The target was a Cupin domain-containing protein from Pseudonocardiaceae.

Target sequence: MSNSDSAAGTGPAVWSAVPGEMEWTAYEDPHLPSGENAAQVKILAANVFLARFPPGFSAPAHAHPHDTVYHVTKGRIRFGDEGWFAAGSVRGVSAGHEYGPEEADADVGAEFLLVSSGPIDILWAE

Starting antibody Fv, with VH and VL each numbered sequentially: VH: QVQLVQSGAEVKKPGSSVKVSCKASGYSVIDRFLHWVRQAPGQGLEWMGIINPYKGETYYNQRFKGRVTITADESTSTAYMELSSLRSEDTAVYYCARERPPFKDFDYWGQGTLVTVSS VL: DIVMTQTPLSLSVTPGQPASISCRSSQSLVNSQGLNDLHWYLQKPGQSPQLLIYKGFMLYSGVPDRFSGSGSGTDFTLKISRVEAEDVGVYYCMQSLEKPWTFGQGTKLEIK

Here is the predicted structure of the unmutated complex.
């Protein structure tokens, strides 16, 4: 039976976003810094975020419940012993794979696009 | 799987206090913001407050005039809500609910705890 | 506090027929990103609420696609394209734009 809501389960079959028309919002999580030291996001879709880490930002080791790709657009980011990924880099991680700590450049921070195979979420490591 | 299991029903007298527990399993209680919501018999849902259980920071609905205290214990993965100076109007089912960042919705709820306040 | 008003408060539907529930807020729920901090929950008889739709229109994982959400700003609608017996319960909208977070009064859906 046809249903007009069949697009990706979250909206129309075709969607777009204009990040320049959006403002950054603090990503609030018990394990993360708050206020002006917070990570910031633009939620483009449930599975697509644009993110910004202030200089020296660090998040503890974690996983995602879905396959996730990072495309670094500014600065650089380090995922534990994987080394630094500068702007232009693409880095993928499989669902459930723990990595980190996740760290941004001490001077310029980082900006990156996150694309996931399902809604983006964080599973903090024990 | 993620589950929030609350303490059992309670019968209380006016003027007393009640403390409801909410045990998180399938994740550690300190990993997500946790909220408390109540529902009086035959009524809708009323938000009571939130805890950042990692930092211990709280924010309460002013309607309760400081009668609510929310705490969390990492070692037992359990959160608590204490409501003091009970009145008959506080008769309700009390729920804990887990916030999902960054969507700010509630993805898991406890089963609810009936608190009956009667003389 | 943001006041959330649902209509109708009660709804009786023949199985297989559509249902529509309205939620109106006393102020815009559009956040700084241009998204609506508006969510829909179903409370089945004797159960805790469960998430159906978030951010006005996004379908929560495992929720049937006969449920949909629409609207923006102050006016929001939940639709069920074909009501089934398992859809019985009370539907609540909730805003999470400003504390205290607030709910609509609920809409009771029954099968007739």
């Amino acid at each position: 039976m046809s249903n007009s809501d069949s697009a990706a389960g979250t909206g129309p079959a075709v969607w777009s976003a204009v990040p320049g028309e959006m403002e950054w919002t603090a990503y609030e999580d018990p394990h993360l810094p708050s206020g002006e030291n917070a990570a910031q996001v633009k939620i483009l879709a449930a599975n697509v975020f644009l993110a910004r880490f202030p200089p020296g930002f660090s998040a503890p080791a974690h996983a995602h419940p879905h396959d996730t790709v990072y495309h670094v657009t500014k600065g650089r980011i380090r995922f534990g012993d994987e080394g630094w990924f500068a702007a232009g880099s693409v880095r993928g991680v499989s669902a459930g794979h723990e990595y980190g700590p996740e760290e941004a450049d001490a001077d310029v921070g980082a900006e990156f696009l996150l694309v996931s195979s399902g809604p983006i979420d964080i599973l903090w490591a024990e | 799987q993620v589950q929030l299991v609350q303490s059992g029903a309670e019968v209380k007298k006016p003027g007393s206090s009640v403390k409801v527990s909410c045990k998180a399993s399938g994740y550690s209680v300190i990993d997500r913001f946790l909220h408390w919501v109540r529902q009086a018999p035959g009524q809708g849902l009323e938000w009571m407050g939130i805890i950042n259980p990692y930092k211990g920071e709280t924010y309460y609905n002013q309607r309760f005039k400081g009668r609510v205290t929310i705490t969390a214990d990492e070692s037992t993965s359990t959160a608590y809500m204490e409501l003091s100076s009970l009145r008959s109007e506080d008769t309700a089912v009390y729920y804990c609910a887990r916030e999902r960042p960054p969507f700010k919705d509630f993805d898991y709820w406890g089963q609810g705890t009936l608190v009956t306040v009667s003389s | 506090d943001i006041v959330m008003t649902q209509t109708p408060l009660s709804l009786s539907v023949t199985p297989g027929q559509p249902a529509s529930i309205s939620c109106r807020s006393s102020q815009s729920l559009v956040n700084s990103q241009g998204l609506n901090d508006l969510h829909w929950y179903l409370q089945k008889p004797g159960q805790s609420p469960q998430l159906l739709i978030y951010k006005g229109f996004m379908l929560y994982s495992g929720v049937p696609d006969r449920f949909s959400g629409s609207g923006s700003g102050t006016d929001f609608t939940l639709k069920i394209s074909r009501v089934e017996a398992e859809d019985v319960g009370v539907y609540y909208c909730m805003q999470s734009l400003e504390k205290p977070w607030t709910f609509g009064q609920g809409t009771k859906l029954e099968i007739k």

All structures were predicted, and every binding outcome was computed from them rather than measured.

Carrying VH phenylalanine 33 to histidine, tyrosine 54 to proline, proline 101 to valine and phenylalanine 103 to glycine, the first mutant had far weaker predicted binding than the starting design. It could not be placed reliably. The original rings had rested against target residues 27 to 31, Ala46 and Phe49, so lost packing was a plausible cause.

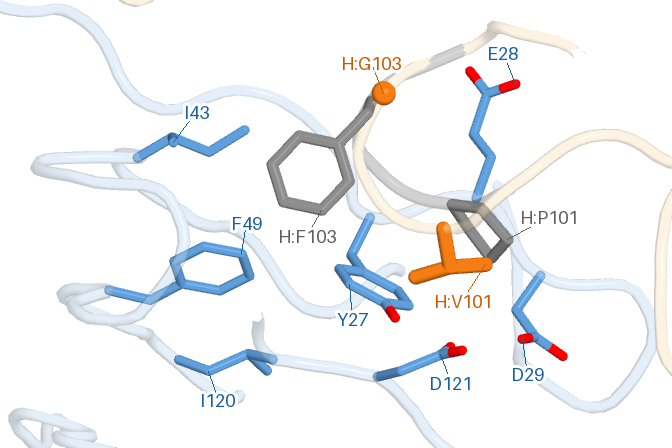
VH proline 101 to valine and phenylalanine 103 to glycine (old gray, new orange), overlaid on the earlier pose near target Tyr27 and Phe49 (blue). Each close-up shows one of several predicted models, with close polar atoms joined by dashes; the description keeps to bonds found in a majority of the models.

The next substitutions were VH isoleucine 30 to threonine and proline 102 to arginine, with VL glutamine 33 to arginine and phenylalanine 57 to histidine. The predicted hold was far looser, with no dependable pose. VH Pro102 had nestled against target Tyr27, Ile43 and Phe49, a hydrophobic patch that may suit a long, charged side chain poorly.

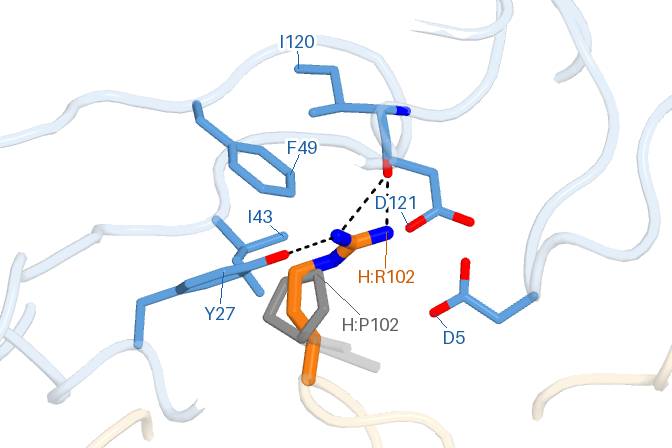
VH proline 102 to arginine, near target Tyr27, Ile43 and Phe49.

In the mutant combining VH aspartate 31 to threonine and proline 102 to arginine, the modelled interaction was greatly weakened. VH Arg102 gained a salt bridge to target Asp121, but the pose shifted, neighbouring packing was lost, and VH Thr31 lacked the aspartate's hydrogen bond to target His31. The new charge pair apparently could not compensate.

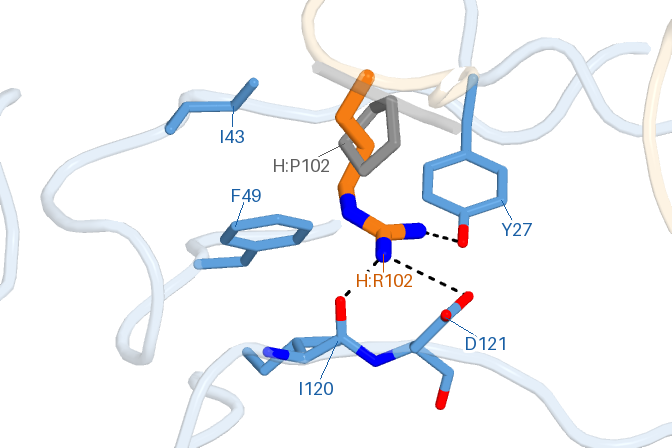
VH proline 102 to arginine, near target Ile120 and Asp121.

VL lysine 99 to tyrosine was evaluated alone, and the mutant was predicted to bind about as tightly as the starting design. Neither side chain made lasting contact with the target, and lysine was retained.

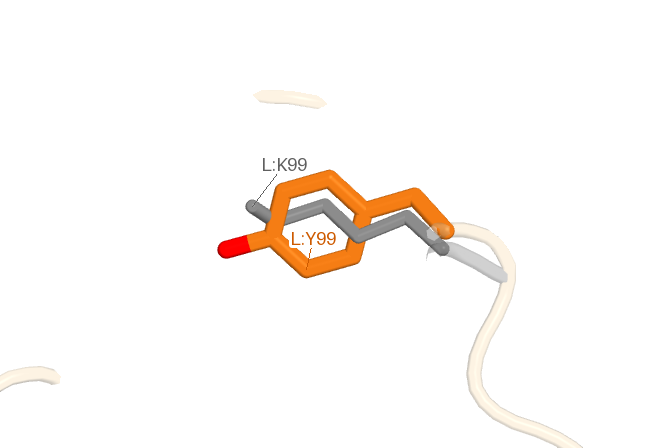
VL lysine 99 to tyrosine, with no target residue close enough to draw.

When VH phenylalanine 103 to leucine and VL methionine 58 to phenylalanine were introduced, predicted binding declined. VH Phe103 had lain against target Ala46 and Phe49, whereas leucine only grazed target Ile43 in a shifted pose. VL residue 58 made no steady contact either way, making the lost VH ring the likelier cause.

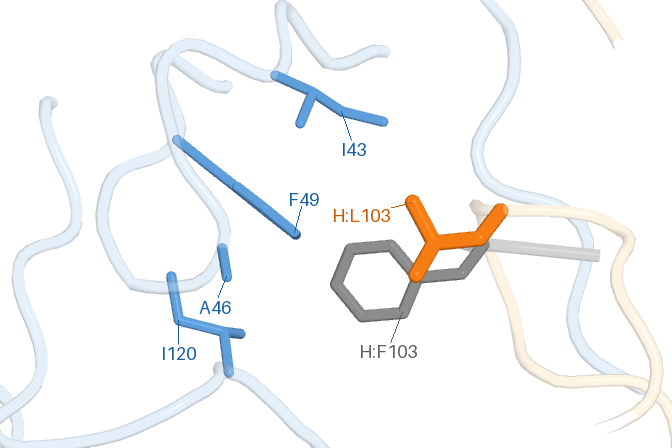
VH phenylalanine 103 to leucine, near target Ile43, Ala46 and Phe49.

Together, VH isoleucine 30 to alanine, aspartate 31 to serine and phenylalanine 103 to arginine, with VL leucine 35 to glycine, were predicted to disfavor complex formation strongly. No reliable pose emerged. Adding charge beside target Phe49 and removing the side chain covering target Ile43 may both have contributed.

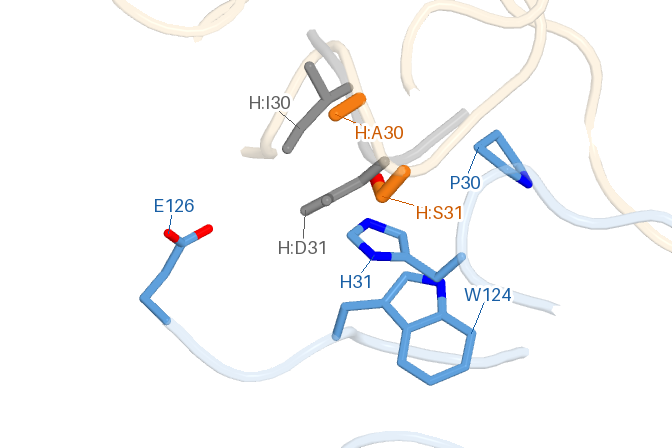
VH aspartate 31 to serine and isoleucine 30 to alanine, overlaid on the earlier pose near target His31 and Trp124.

Carrying VH aspartate 105 to asparagine and VL leucine 59 to glutamine, the binder formed a stronger predicted interaction and became the working design. VH residue 105 made no steady contact before or after, and VL Gln59, like the leucine, merely brushed target Thr10. VL Ser32 gained packing against target Glu23, but the contacts did not clearly explain the improvement.

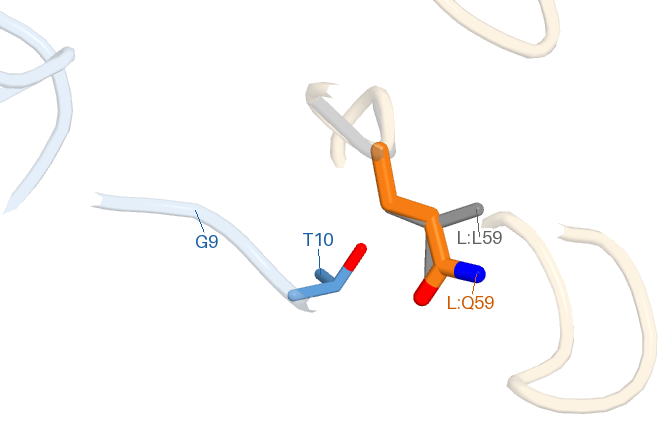
VL leucine 59 to glutamine, near target Gly9 and Thr10.

VH arginine 100 to alanine and VL glutamine 59 to threonine came next, and the computed hold was far looser. Both replaced residues had touched the target only lightly, yet VH Phe103 lost its packing with target Phe49, and VL Ser32 its contacts with target Glu23. The damage may therefore have been indirect.

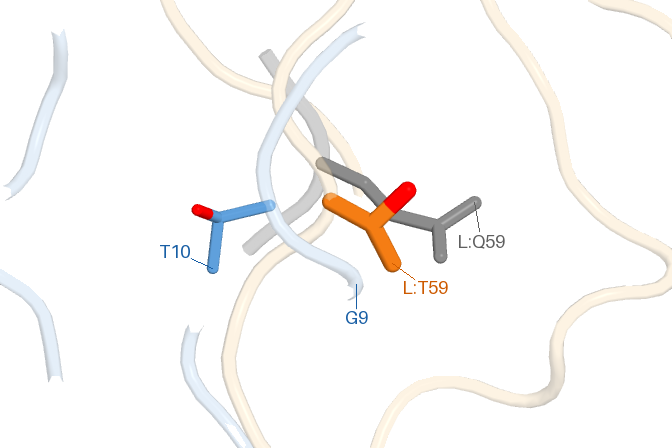
VL glutamine 59 to threonine, near target Gly9 and Thr10.

In the mutant with VH serine 28 to leucine, isoleucine 30 to leucine and proline 102 to asparagine, plus VL serine 32 to tyrosine, the predicted interaction was greatly weakened. The pose was uncertain. Polar asparagine may have mismatched the hydrophobic patch, or tyrosine may have crowded the site where serine had hydrogen-bonded to target Glu23 and Thr25.

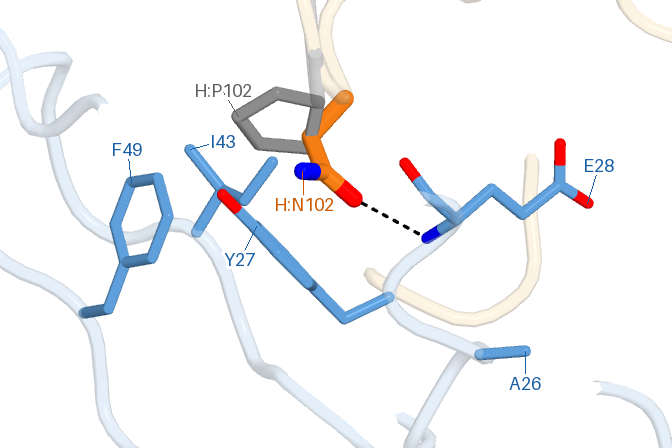
VH proline 102 to asparagine, near target Tyr27, Ile43 and Phe49.

VH tyrosine 54 to leucine was evaluated alone and gave a tighter predicted binder, which became the working design. Leucine kept the packing against target Pro30 and His31, although hydrogen bonds from VH Ile30 to target His31 and VL Ser32 to target Thr25 disappeared. A smaller aliphatic side chain may have fitted this loop better, but the contacts alone did not show why.

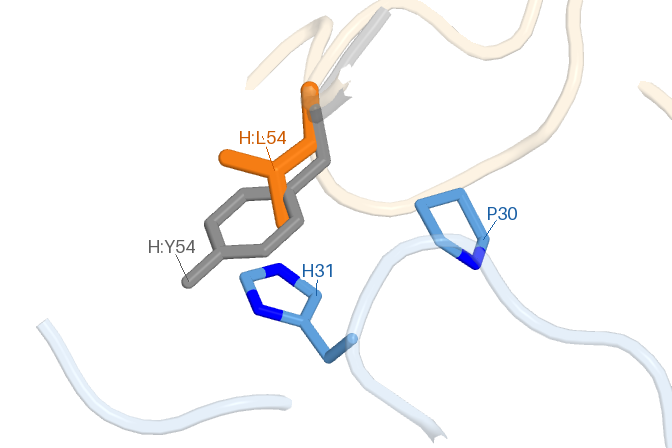
VH tyrosine 54 to leucine, near target Pro30 and His31.

When VH leucine 54 to phenylalanine and lysine 55 to tryptophan were introduced with VL glutamine 33 to serine and phenylalanine 57 to leucine, predicted binding declined sharply. VH residue 54 kept its partners. The shorter VL Ser33 hydrogen-bonded to target Thr25 but no longer reached the backbone of target Val41, and VL residue 57 lost target Asn3. No single substitution could be blamed.

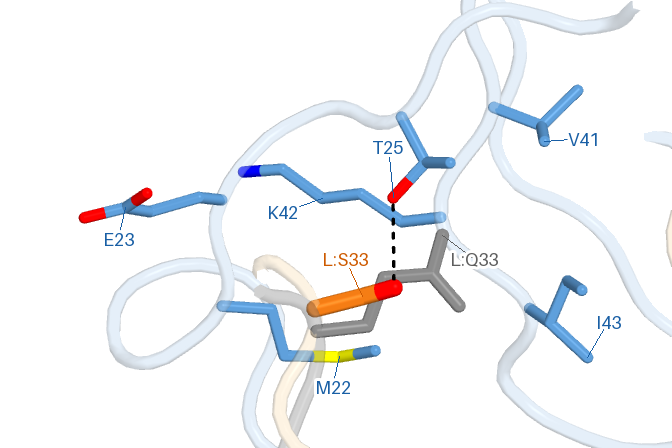
VL glutamine 33 to serine, near target Thr25 and Val41.

VH asparagine 52 to isoleucine was predicted to disfavor complex formation strongly. Both side chains met target Pro30, but VH Pro101 lost its packing against target Tyr27. The branched, nonpolar isoleucine may have disturbed the fit of neighbouring loops.

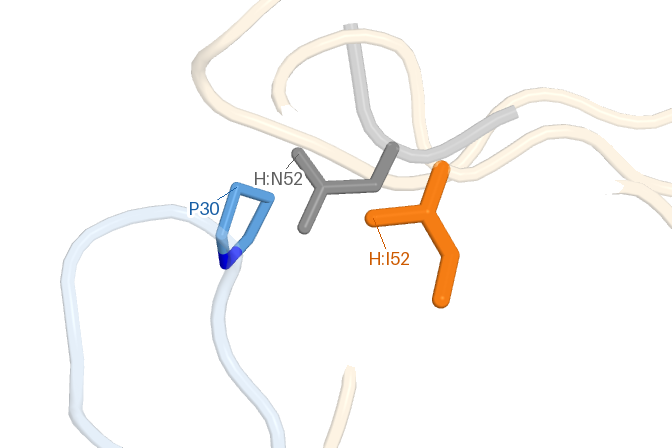
VH asparagine 52 to isoleucine, near target Pro30.

Carrying VH proline 102 to tryptophan and phenylalanine 103 to methionine, with VL serine 32 to asparagine and methionine 58 to leucine, the binder formed a far weaker predicted interaction than the working design. Tryptophan added a hydrogen bond to target Tyr27 and reached target Ile120, but both VH positions lost target Ile43. Hydrophobic bulk alone seemed insufficient here.

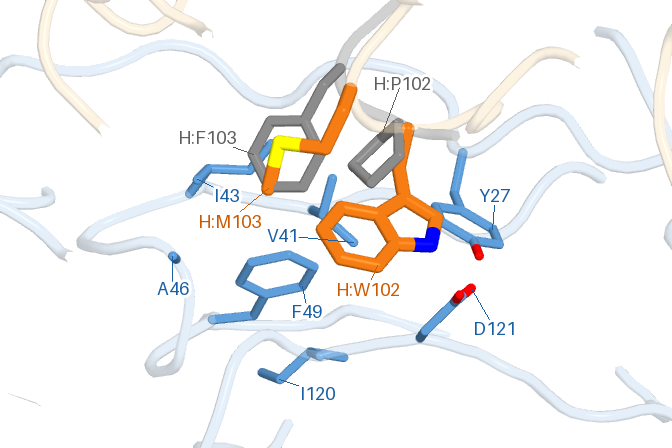
VH proline 102 to tryptophan and phenylalanine 103 to methionine, near target Tyr27, Ile43 and Phe49.

Another mutant combined VH phenylalanine 106 to leucine with VL valine 30 to leucine, asparagine 31 to aspartate and glutamine 59 to histidine. Its predicted hold was tighter, and all four substitutions entered the working design. Of these, only VL His59 engaged the target, packing against Thr10 and hydrogen-bonding to its backbone where glutamine had made glancing contact. Meanwhile VH Arg100 gained a salt bridge to target Asp121 and a hydrogen bond to the backbone of target Ile120. Direct and indirect effects could both have helped.

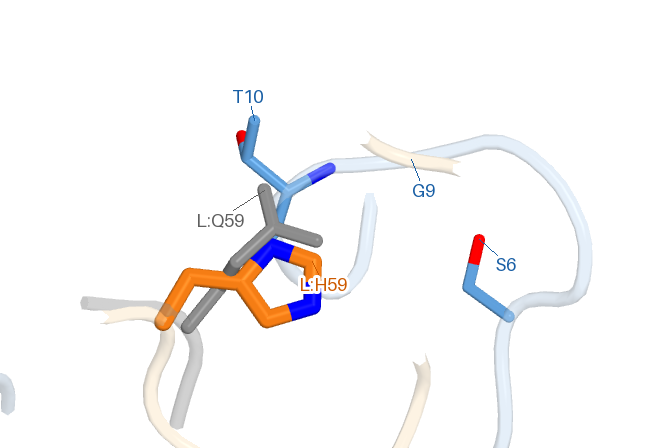
VL glutamine 59 to histidine, near target Ser6, Gly9 and Thr10.

In the mutant with VH leucine 54 to serine and lysine 55 to valine, the modelled interaction was weakened. Serine hydrogen-bonded to the backbone of target Pro30 but gave up packing against target His31, while valine could not reproduce lysine's hydrogen bond to the backbone of target Leu32. The losses apparently outweighed the gain.

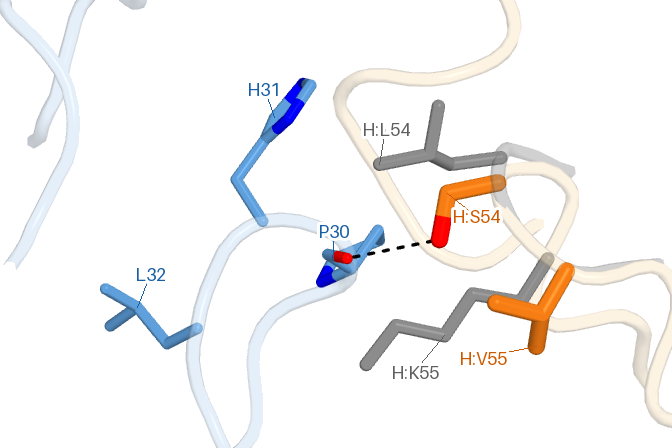
VH leucine 54 to serine and lysine 55 to valine, near target Pro30, His31 and Leu32.

VH arginine 32 to threonine and phenylalanine 33 to asparagine were together predicted to disfavor complex formation strongly, leaving no trustworthy pose. Arginine had formed a salt bridge with target Asp121, and phenylalanine had covered target Glu28, Asp29 and Pro30. Short, neutral side chains probably could fill neither role.

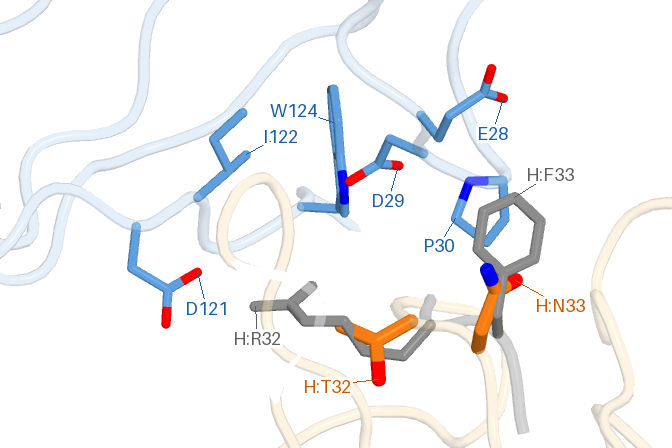
VH arginine 32 to threonine and phenylalanine 33 to asparagine, near target Glu28, Asp29, Pro30 and Asp121.

The best design, predicted to bind far better than the start, had acquired VH Leu54, Asn105 and Leu106 and VL Leu30, Asp31 and His59.

Final sequence: VH: QVQLVQSGAEVKKPGSSVKVSCKASGYSVIDRFLHWVRQAPGQGLEWMGIINPLKGETYYNQRFKGRVTITADESTSTAYMELSSLRSEDTAVYYCARERPPFKNLDYWGQGTLVTVSS VL: DIVMTQTPLSLSVTPGQPASISCRSSQSLLDSQGLNDLHWYLQKPGQSPQLLIYKGFMHYSGVPDRFSGSGSGTDFTLKISRVEAEDVGVYYCMQSLEKPWTFGQGTKLEIK

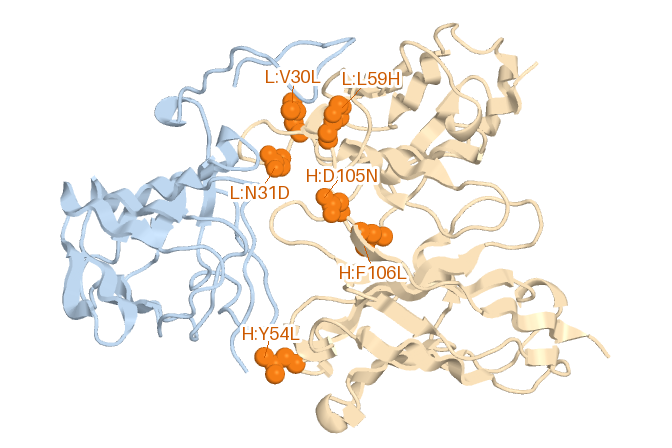
The final complex, with the target pale blue, the binder pale orange and substituted side chains as orange spheres.

The predictions favored proline at VH 102 and phenylalanine at VH 103 against the hydrophobic patch of target Tyr27, Ile43 and Phe49, flanked by VH Pro101 and VL Leu35. Around target Pro30, they favored aromatic VH Phe33, small polar VH Asn52 and aliphatic VH Leu54. Positive VH Arg32 and Arg100 complemented target Asp121, while VH Lys55 and VL Ser32, Gln33 and His59 supplied hydrogen bonds to the target's backbone. Only the preferences at VH 52 and 54 were isolated by single substitutions. With that caution, the predictions argued against charged, polar or oversized residues at VH 102, isoleucine at VH 52, and removing the rings at VH 33 and 103.